Sequence variants of a nanobody against a DUF2019 protein

The target was a DUF2019 domain-containing protein from Gammaproteobacteria.

Target sequence: MAISEGDWNKFKELRKIALERFHLGVLSNAKSVSENEALSPVNRYRTLCRLVMGRDKDIVRIFDGFSRSWALDSLALMVAHDLLTDTELEVLSEGARDAISYAVRQPYEINWVDLPESAP

Starting nanobody, numbered sequentially along the chain: EVQLVESGGGLVQPGGSLTLSCAASGFTDDIIYMAWYRQAPGKKRELVAGVTLEGSSLYMDSVKGRFTISRDNAKNSVYLQMNSLRAEDTAVYYCAADTVKNWDYHYWGQGTLVTVSS

The predicted pose of the binder on its target:
């Protein structure tokens, strides 16, 4: 079923919020990686590279499909990446909420590089 | 100690205006989203309007064009300008704030009552 014009307009508004949260989340994680003194500088550097490169792929997957035909799939990905709250989703029609209800929230977790240090 | 303190509620006639204010204090992380919610008697709490750190806003349909949300990032404050008020806008209005690490969990104020009555 085609997305309603009302839901399309709400998608555009929700997408802006989710995109801002995505960027701020990546920057917050980068700060946490940089400040993690339990890891060597090289492991922090490698974790940071992994973070930025991985999230650059995620942003394309979640946000690149800006069209009426992809809007519900993009919303489901935004929910799965924990970028929109349940109360914010209430601005959508019940039909649109039902269509994306299969999404399971999996908040991003940093993939730490923790290679052992060489012994002298 | 995180606090959100609302003010500006009161009794107003239909067609009137009110400005709600909310000041946030005690946050150690940046507040990336601030919002107004409302709860009328016998109804569940609903989002009225929200605004991001960069100024993107979201409104429920019934208030769009009548209400304006804004924020002052230097003061960690959010405002709701309510114009053309209707009886259906009668509710307790709650301020909410999210940080980058807690956008699934709103921090909440105590609420301020808005009554729209002749």
């Amino acid at each position: 079923m085609a997305i309603s014009e009302g839901d399309w307009n709400k998608f555009k508004e929700l997408r802006k919020i989710a995109l801002e949260r995505f960027h701020l989340g990546v920057l917050s994680n980068a700060k946490s990686v940089s400040e993690n003194e339990a890891l060597s500088p090289v492991n922090r550097y490698r974790t940071l590279c992994r973070l930025v490169m991985g999230r650059d792929k995620d942003i394309v997957r979640i946000f690149d499909g800006f069209s009426r035909s992809w809007a519900l799939d993009s919303l489901a990905l935004m929910v799965a990446h924990d970028l929109l709250t349940d109360t914010e989703l209430e601005v959508l029609s019940e039909g649109a909420r039902d269509a994306i209800s299969y999404a399971v929230r999996q908040p991003y977790e940093i993939n730490w590089v923790d290679l052992p240090e060489s012994a002298p | 100690e995180v606090q959100l303190v609302e003010s500006g509620g009161g009794l107003v006639q239909p067609g009137g205006s009110l400005t709600l204010s909310c000041a946030a204090s005690g946050f150690t992380d940046d507040i990336i989203y601030m919002a107004w919610y409302r709860q009328a008697p016998g109804k569940k709490r609903e989002l009225v309007a929200g605004v991001t750190l960069e100024g993107s806003s979201l409104y429920m349909d019934s208030v769009k064009g009548r209400f304006t949300i804004s924020r002052d990032n230097a003061k960690n404050s959010v405002y709701l300008q309510m114009n053309s008020l209707r009886a259906e806008d009668t509710a307790v209005y709650y301020c909410a704030a999210d940080t980058v690490k807690n956008w699934d969990y709103h921090y909440w104020g105590q609420g301020t009552l808005v009554t729209v009555s002749s």

All structures, and the effect of every mutation, were inferred from computed models of the interface rather than measured.

The first mutant combined p.Ile32Trp in CDR1 with p.Leu58Thr in CDR2, and its predicted binding was weaker than the starting design's. The binder's Ile32 had rested on target Leu24, and its Leu58 on target Glu13, Leu14, Ile17 and Val91. The mutant could not be placed reliably on the target. Either the bulk of tryptophan or the loss of leucine's hydrophobic surface might have been responsible. The starting design remained the running best.

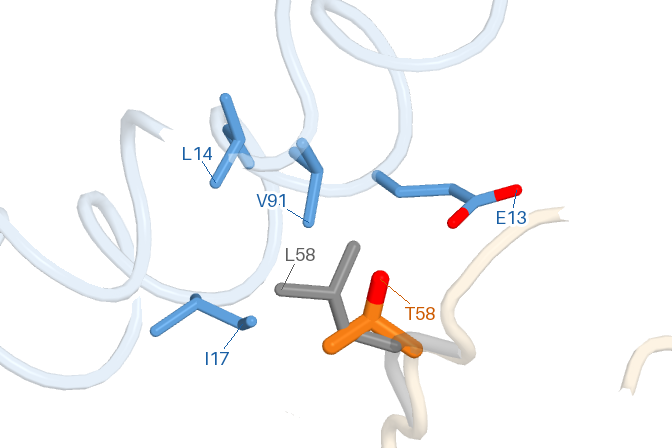
The p.Leu58Thr site near target Glu13, Leu14, Ile17 and Val91, with the mutant overlaid on the earlier pose, the old side chain gray, the new one orange and target residues blue. Each close-up shows one of several predicted models, with close polar atoms joined by dashes; only those that persist from model to model count as bonds in the text.

In CDR1, p.Tyr33Phe was predicted to boost binding. The tyrosine had touched and hydrogen-bonded to target Glu88. Phenylalanine, which lacks the hydroxyl, gave up that bond but stayed against Glu88 and also met target Ile17. Elsewhere, binder Trp103 lost its hydrogen bond to the backbone of target Asp82. Nonpolar contact at position 33 apparently mattered more than these bonds, and the mutant became the running best.

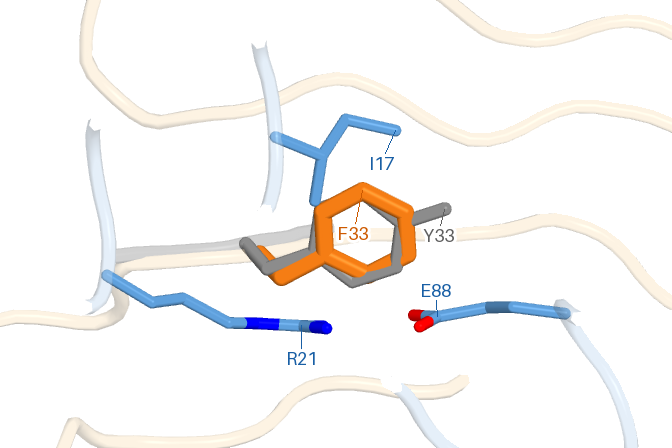
The p.Tyr33Phe site with target Ile17, Arg21 and Glu88.

The CDR3 mutation p.Asp104Gln brought a large predicted gain. The aspartate had no consistent partner in the running best, and in the starting design it had lain near another negative charge, target Asp82. Glutamine hydrogen-bonded to Asp82 and lay against both it and target Thr85. Binder Trp103 also recovered its backbone bond and binder Ile32 reached target Arg21, although binder Asp98 now sat near the like charge of target Glu88. Replacing a repelled carboxylate with a neutral hydrogen-bond donor plausibly explained the gain. The mutation was carried forward.

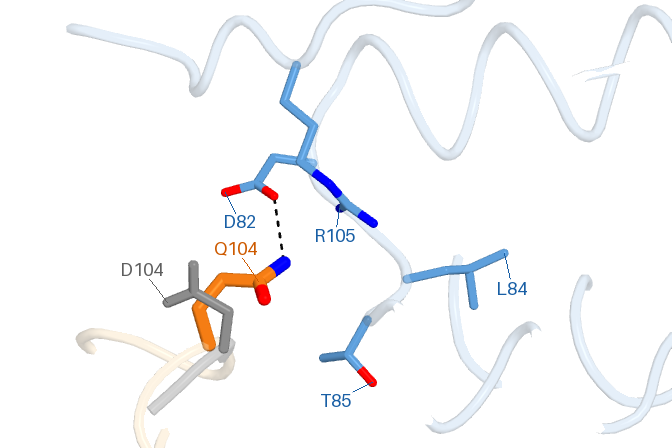
The p.Asp104Gln site with target Asp82, Leu84, Thr85 and Arg105.

Together, p.Glu54Arg in CDR2 and p.Trp103Glu in CDR3 were predicted to be highly damaging. Binder Glu54 had made a backbone hydrogen bond to target Glu20 despite their shared charge, while binder Trp103 had covered target Arg21, Gly25 and Leu83. No dependable arrangement of the complex emerged. Exchanging a broad hydrophobic ring for an acid near target Asp82 was a likely cost, but the two effects could not be separated. Neither mutation was kept.

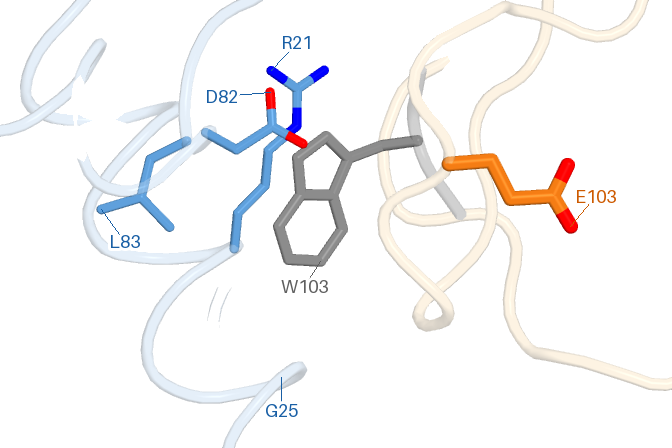
The p.Trp103Glu site with target Arg21, Gly25, Asp82 and Leu83.

With p.Leu58Phe in CDR2, predicted binding was much weaker. The leucine had nestled among target Glu13, Leu14, Ile17, Glu88 and Val91, whereas the mutant's position on the target was uncertain. Both side chains are hydrophobic, so shape was the probable problem: a rigid ring may not fit where a smaller, branched chain does. Leucine stayed.

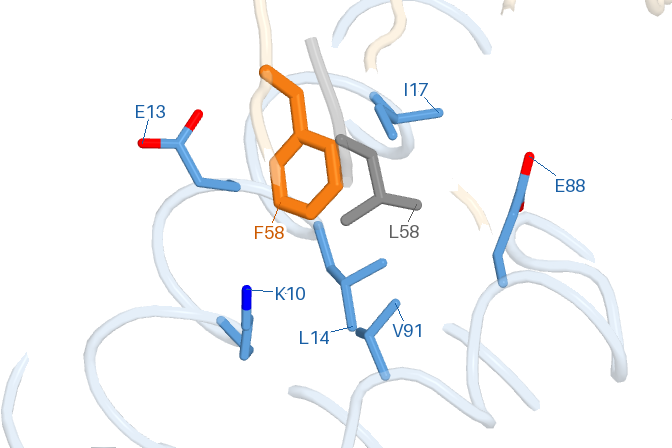
The p.Leu58Phe site with target Lys10, Glu13, Leu14, Ile17, Glu88 and Val91.

Pairing p.Ser57Asp in CDR2 with p.Gln104Asp in CDR3 produced a large predicted loss. Binder position 57 only grazed target Glu13 before and after. At position 104, aspartate replaced the hydrogen bond to target Asp82 with a close approach of like charges, though it formed a salt bridge with target Arg105. Binder Ile32 also lost touch with target Arg21. The result agreed with the earlier preference for glutamine, although the acid at 57 may have contributed. The running best was unchanged.

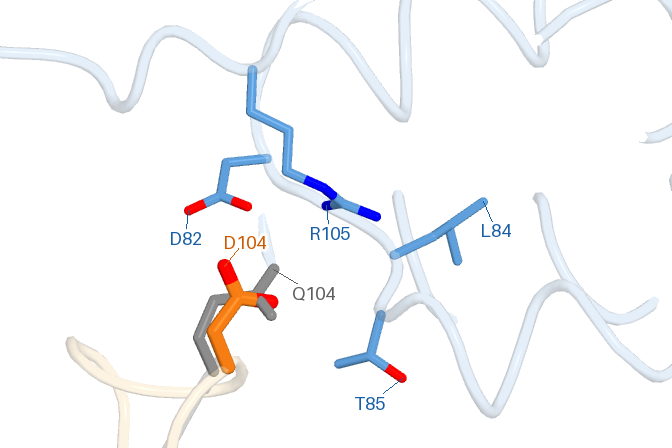
The p.Gln104Asp site with target Asp82, Leu84, Thr85 and Arg105.

At the same CDR3 position, p.Gln104Ile was predicted to diminish binding. Isoleucine still touched target Asp82, but its side chain could not hydrogen-bond to it, and the contact with target Thr85 disappeared. This suggested that glutamine's amide did useful work beyond simply being uncharged, and Gln104 was retained.

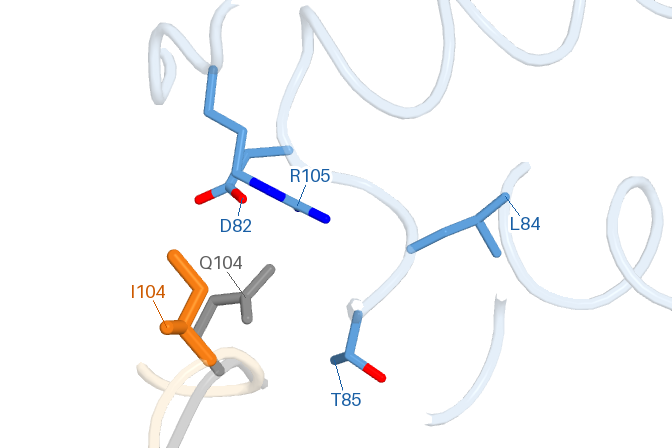
The p.Gln104Ile site with target Asp82, Leu84, Thr85 and Arg105.

The CDR3 mutation p.Lys101Arg was predicted to be deleterious. Lysine had hydrogen-bonded to target Ser28, whereas arginine found no lasting partner, and binder Ile32 slipped off target Arg21. Since the positive charge was preserved, the reach and geometry of the donor group seemed to matter. The mutation was dropped.

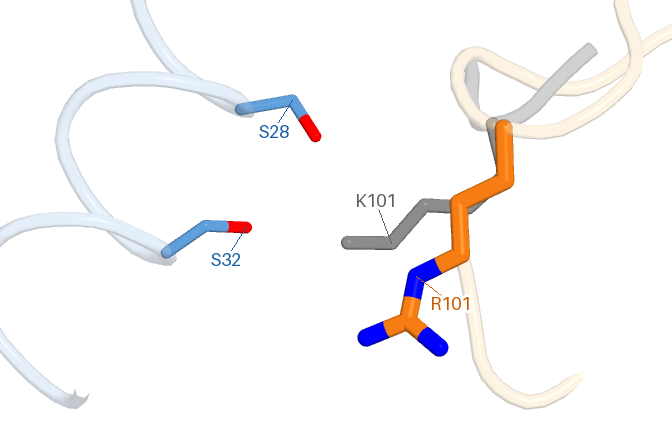
The p.Lys101Arg site with target Ser28 and Ser32.

Next door in CDR3, p.Val100Ile was predicted to be neutral. Both side chains leaned on target Leu24 and Ser28, so the extra carbon reached no new residue. Contacts of binder Ile32 with target Arg21 and of binder Trp103 with target Leu83 vanished without evident cost. The running best kept its valine.

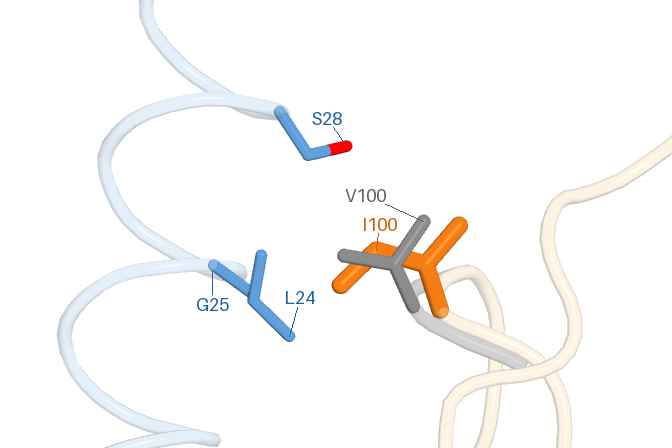
The p.Val100Ile site with target Leu24, Gly25 and Ser28.

In CDR2, p.Ser57Tyr left predicted binding about the same. Tyrosine, like serine, merely brushed target Glu13. The position appeared to lie at the rim of the interface, where a large ring had room but little to engage. The mutation was not adopted.

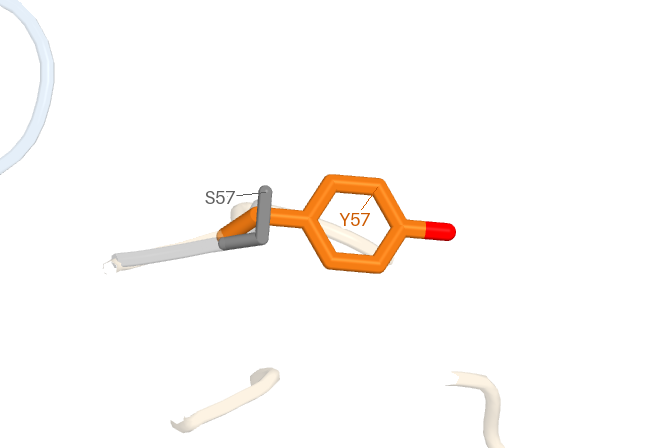
The p.Ser57Tyr site, with no target residue near enough to be drawn.

The CDR1 mutation p.Ile32Tyr was predicted to diminish binding sharply. Isoleucine had touched target Arg21 and Leu24. Tyrosine kept these and extended to target Ile17 and Glu20, hydrogen-bonding to Glu20 and to the backbone of Ile17, while binder Ser56 also bonded to Glu20. However, binder Phe33 parted from target Ile17, binder Leu47 left target Glu88, and binder Leu53 lost its backbone bond to target Glu20. The ring seemed to win its contacts by unsettling the surrounding interface, which illustrated why a mutated residue should not be judged alone. Isoleucine stayed.

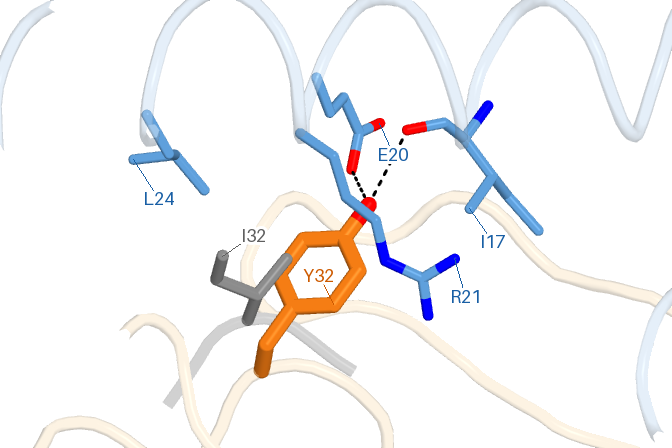
The p.Ile32Tyr site with target Ile17, Glu20, Arg21 and Leu24.

For p.Thr52Tyr in CDR2, the predicted loss was large. Threonine had fitted against target Ile17 and Glu20 and hydrogen-bonded to the latter. The mutant yielded no trustworthy binding orientation. Tyrosine also has a hydroxyl, but holds it much farther from the backbone, on a ring that probably crowded this site. Threonine was retained.

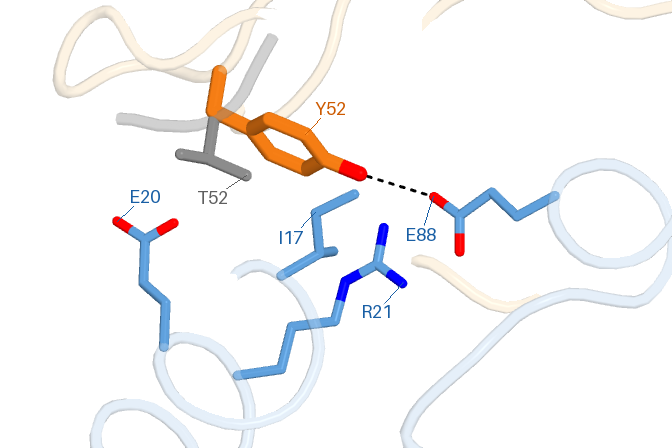
The p.Thr52Tyr site with target Ile17, Glu20, Arg21 and Glu88.

The combination of p.Leu53Val in CDR2 and p.His106Thr in CDR3 was predicted to be tolerated, with no clear change. Binder position 53 bonded to target Glu20 through its backbone, which valine did as well as leucine. Binder His106 had only skimmed target Thr85, so threonine's lack of a stable contact presumably cost little. Neither mutation was carried forward.

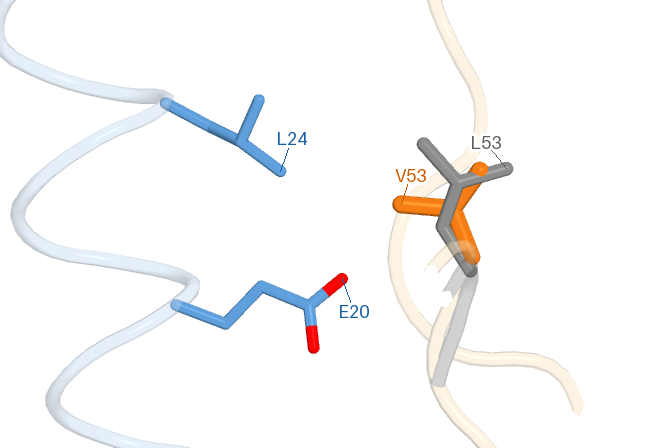
The p.Leu53Val site with target Glu20 and Leu24.

With p.Ser57Thr in CDR2 and p.Trp103Ile in CDR3, predicted binding was stronger. Position 57 remained only marginally in contact with target Glu13. At 103, isoleucine kept target Arg21 and Leu83, gave up target Gly25 and the bond to the Asp82 backbone, and reached target Leu84 and Thr85. Binder Gln104 meanwhile lost its contact with Thr85. A better fit of the branched side chain against this target loop was a reasonable explanation, though neither mutation was tested alone. Both entered the running best.

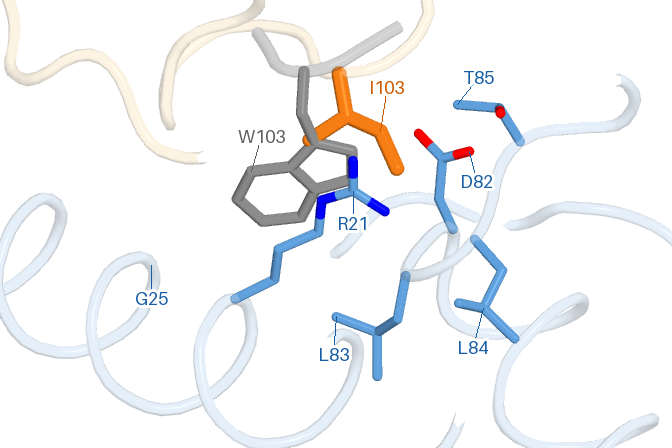
The p.Trp103Ile site with target Arg21, Gly25, Asp82, Leu83, Leu84 and Thr85.

Back in CDR1, p.Ile32Gln was predicted to be neutral. Glutamine preserved the contacts with target Arg21 and Leu24 and added a hydrogen bond to Arg21. Target Glu20 gained a bond from binder Ser56 but lost those from the backbones of binder Leu53 and Glu54. Binder Val100 shifted from target Ser28 to Arg21, and binder Ile103 met target Asp82. These exchanges apparently cancelled out, the flexible chain being easier to accommodate than a ring. The running best stood.

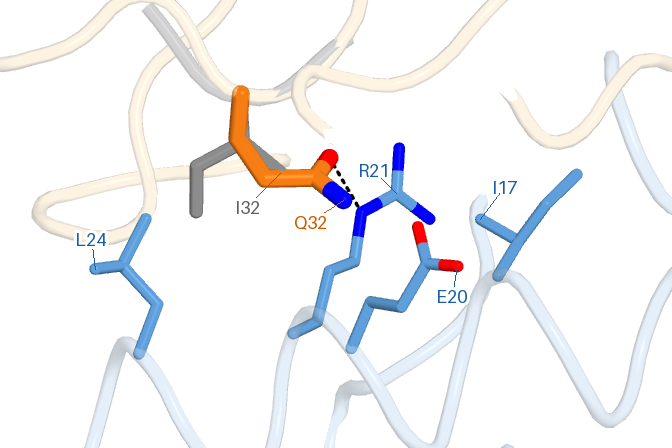
The p.Ile32Gln site with target Ile17, Glu20, Arg21 and Leu24.

The CDR3 mutation p.Asp98Thr was predicted to be advantageous. Aspartate had formed a salt bridge with target Arg21 but also lay close to the negative charge of target Glu88. Threonine made no persistent target contact, and binder Ile32, Phe33 and Ile103 lost touch with target Arg21, Glu88 and Thr85, respectively. The contacts alone did not explain the gain. Possibly the repulsion, or the cost of stripping water from a carboxylate, had outweighed the salt bridge. This mutant became the running best.

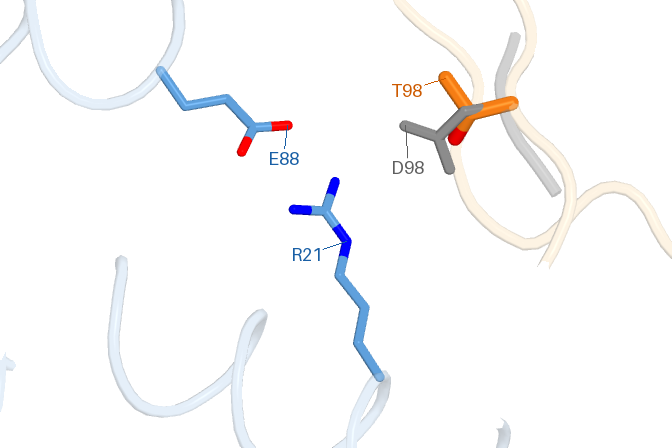
The p.Asp98Thr site with target Arg21 and Glu88.

Combining p.Ser56Lys in CDR2 with p.Ile103Thr in CDR3 gave a predicted loss. Serine had scarcely reached target Lys16 and Glu20, whereas lysine lay along Lys16 and formed a salt bridge with Glu20. Threonine traded isoleucine's packing against target Arg21, Asp82, Leu83 and Leu84 for a hydrogen bond to the Asp82 backbone, and binder Phe33 regained target Glu88. The new polar contacts may not have repaid the lost packing, though the lysine could have carried its own cost. Neither mutation was kept.

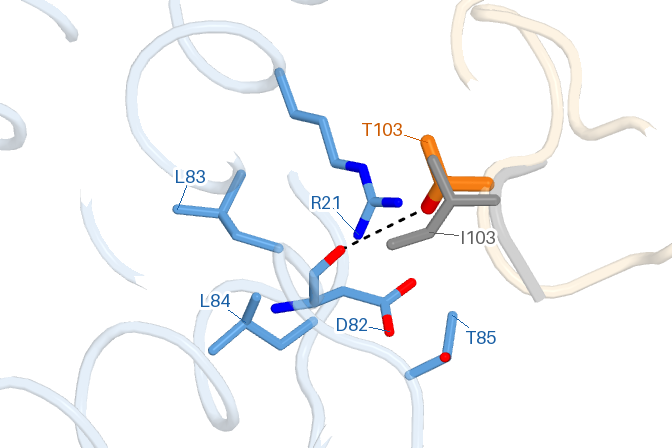
The p.Ile103Thr site with target Arg21, Asp82, Leu83, Leu84 and Thr85.

The best design overall carried p.Tyr33Phe, p.Ser57Thr, p.Asp98Thr, p.Trp103Ile and p.Asp104Gln. Its predicted binding was far stronger than the starting design's, and its interface was modelled with confidence.

Final sequence: EVQLVESGGGLVQPGGSLTLSCAASGFTDDIIFMAWYRQAPGKKRELVAGVTLEGSTLYMDSVKGRFTISRDNAKNSVYLQMNSLRAEDTAVYYCAATTVKNIQYHYWGQGTLVTVSS

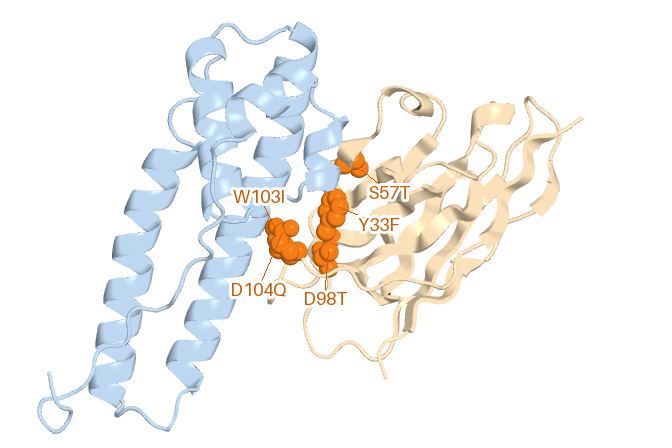
The whole final complex, with the target pale blue, the binder pale orange and the side chains that differ from the start as orange spheres.

Overall, the predictions favored closely fitting side chains on the target's nonpolar surfaces. Binder Leu58 sat against target Leu14, Ile17 and Val91, binder Phe33 against target Ile17 and Arg21, and binder Ile32 and Val100 against target Leu24. Binder position 103 appeared to suit a hydrophobic residue such as isoleucine beside target Leu83 and Leu84, although all that evidence came from paired mutations.

Among the binder's polar residues, the predictions favored a small hydroxyl side chain at 52, engaging target Glu20 alongside the backbone of 53 and 54, and a neutral amide at 104 facing target Asp82. They also preferred threonine to aspartate at 98 and lysine to arginine at 101. Further modelled contacts were never varied: binder Tyr37 with target Thr87, binder Lys44 with target Glu90, binder Leu47 with target Glu88, binder Tyr59 and Asp61 with target Lys10, and binder Lys64 with target Glu13.

The predictions disfavored aromatic rings at binder positions 32, 52 and 58, and acids facing target Asp82 or Glu88, even where those acids could form a salt bridge. They left more freedom in the side chains at 53, 57 and 106, which lay at the margin of the interface or acted mainly through the backbone.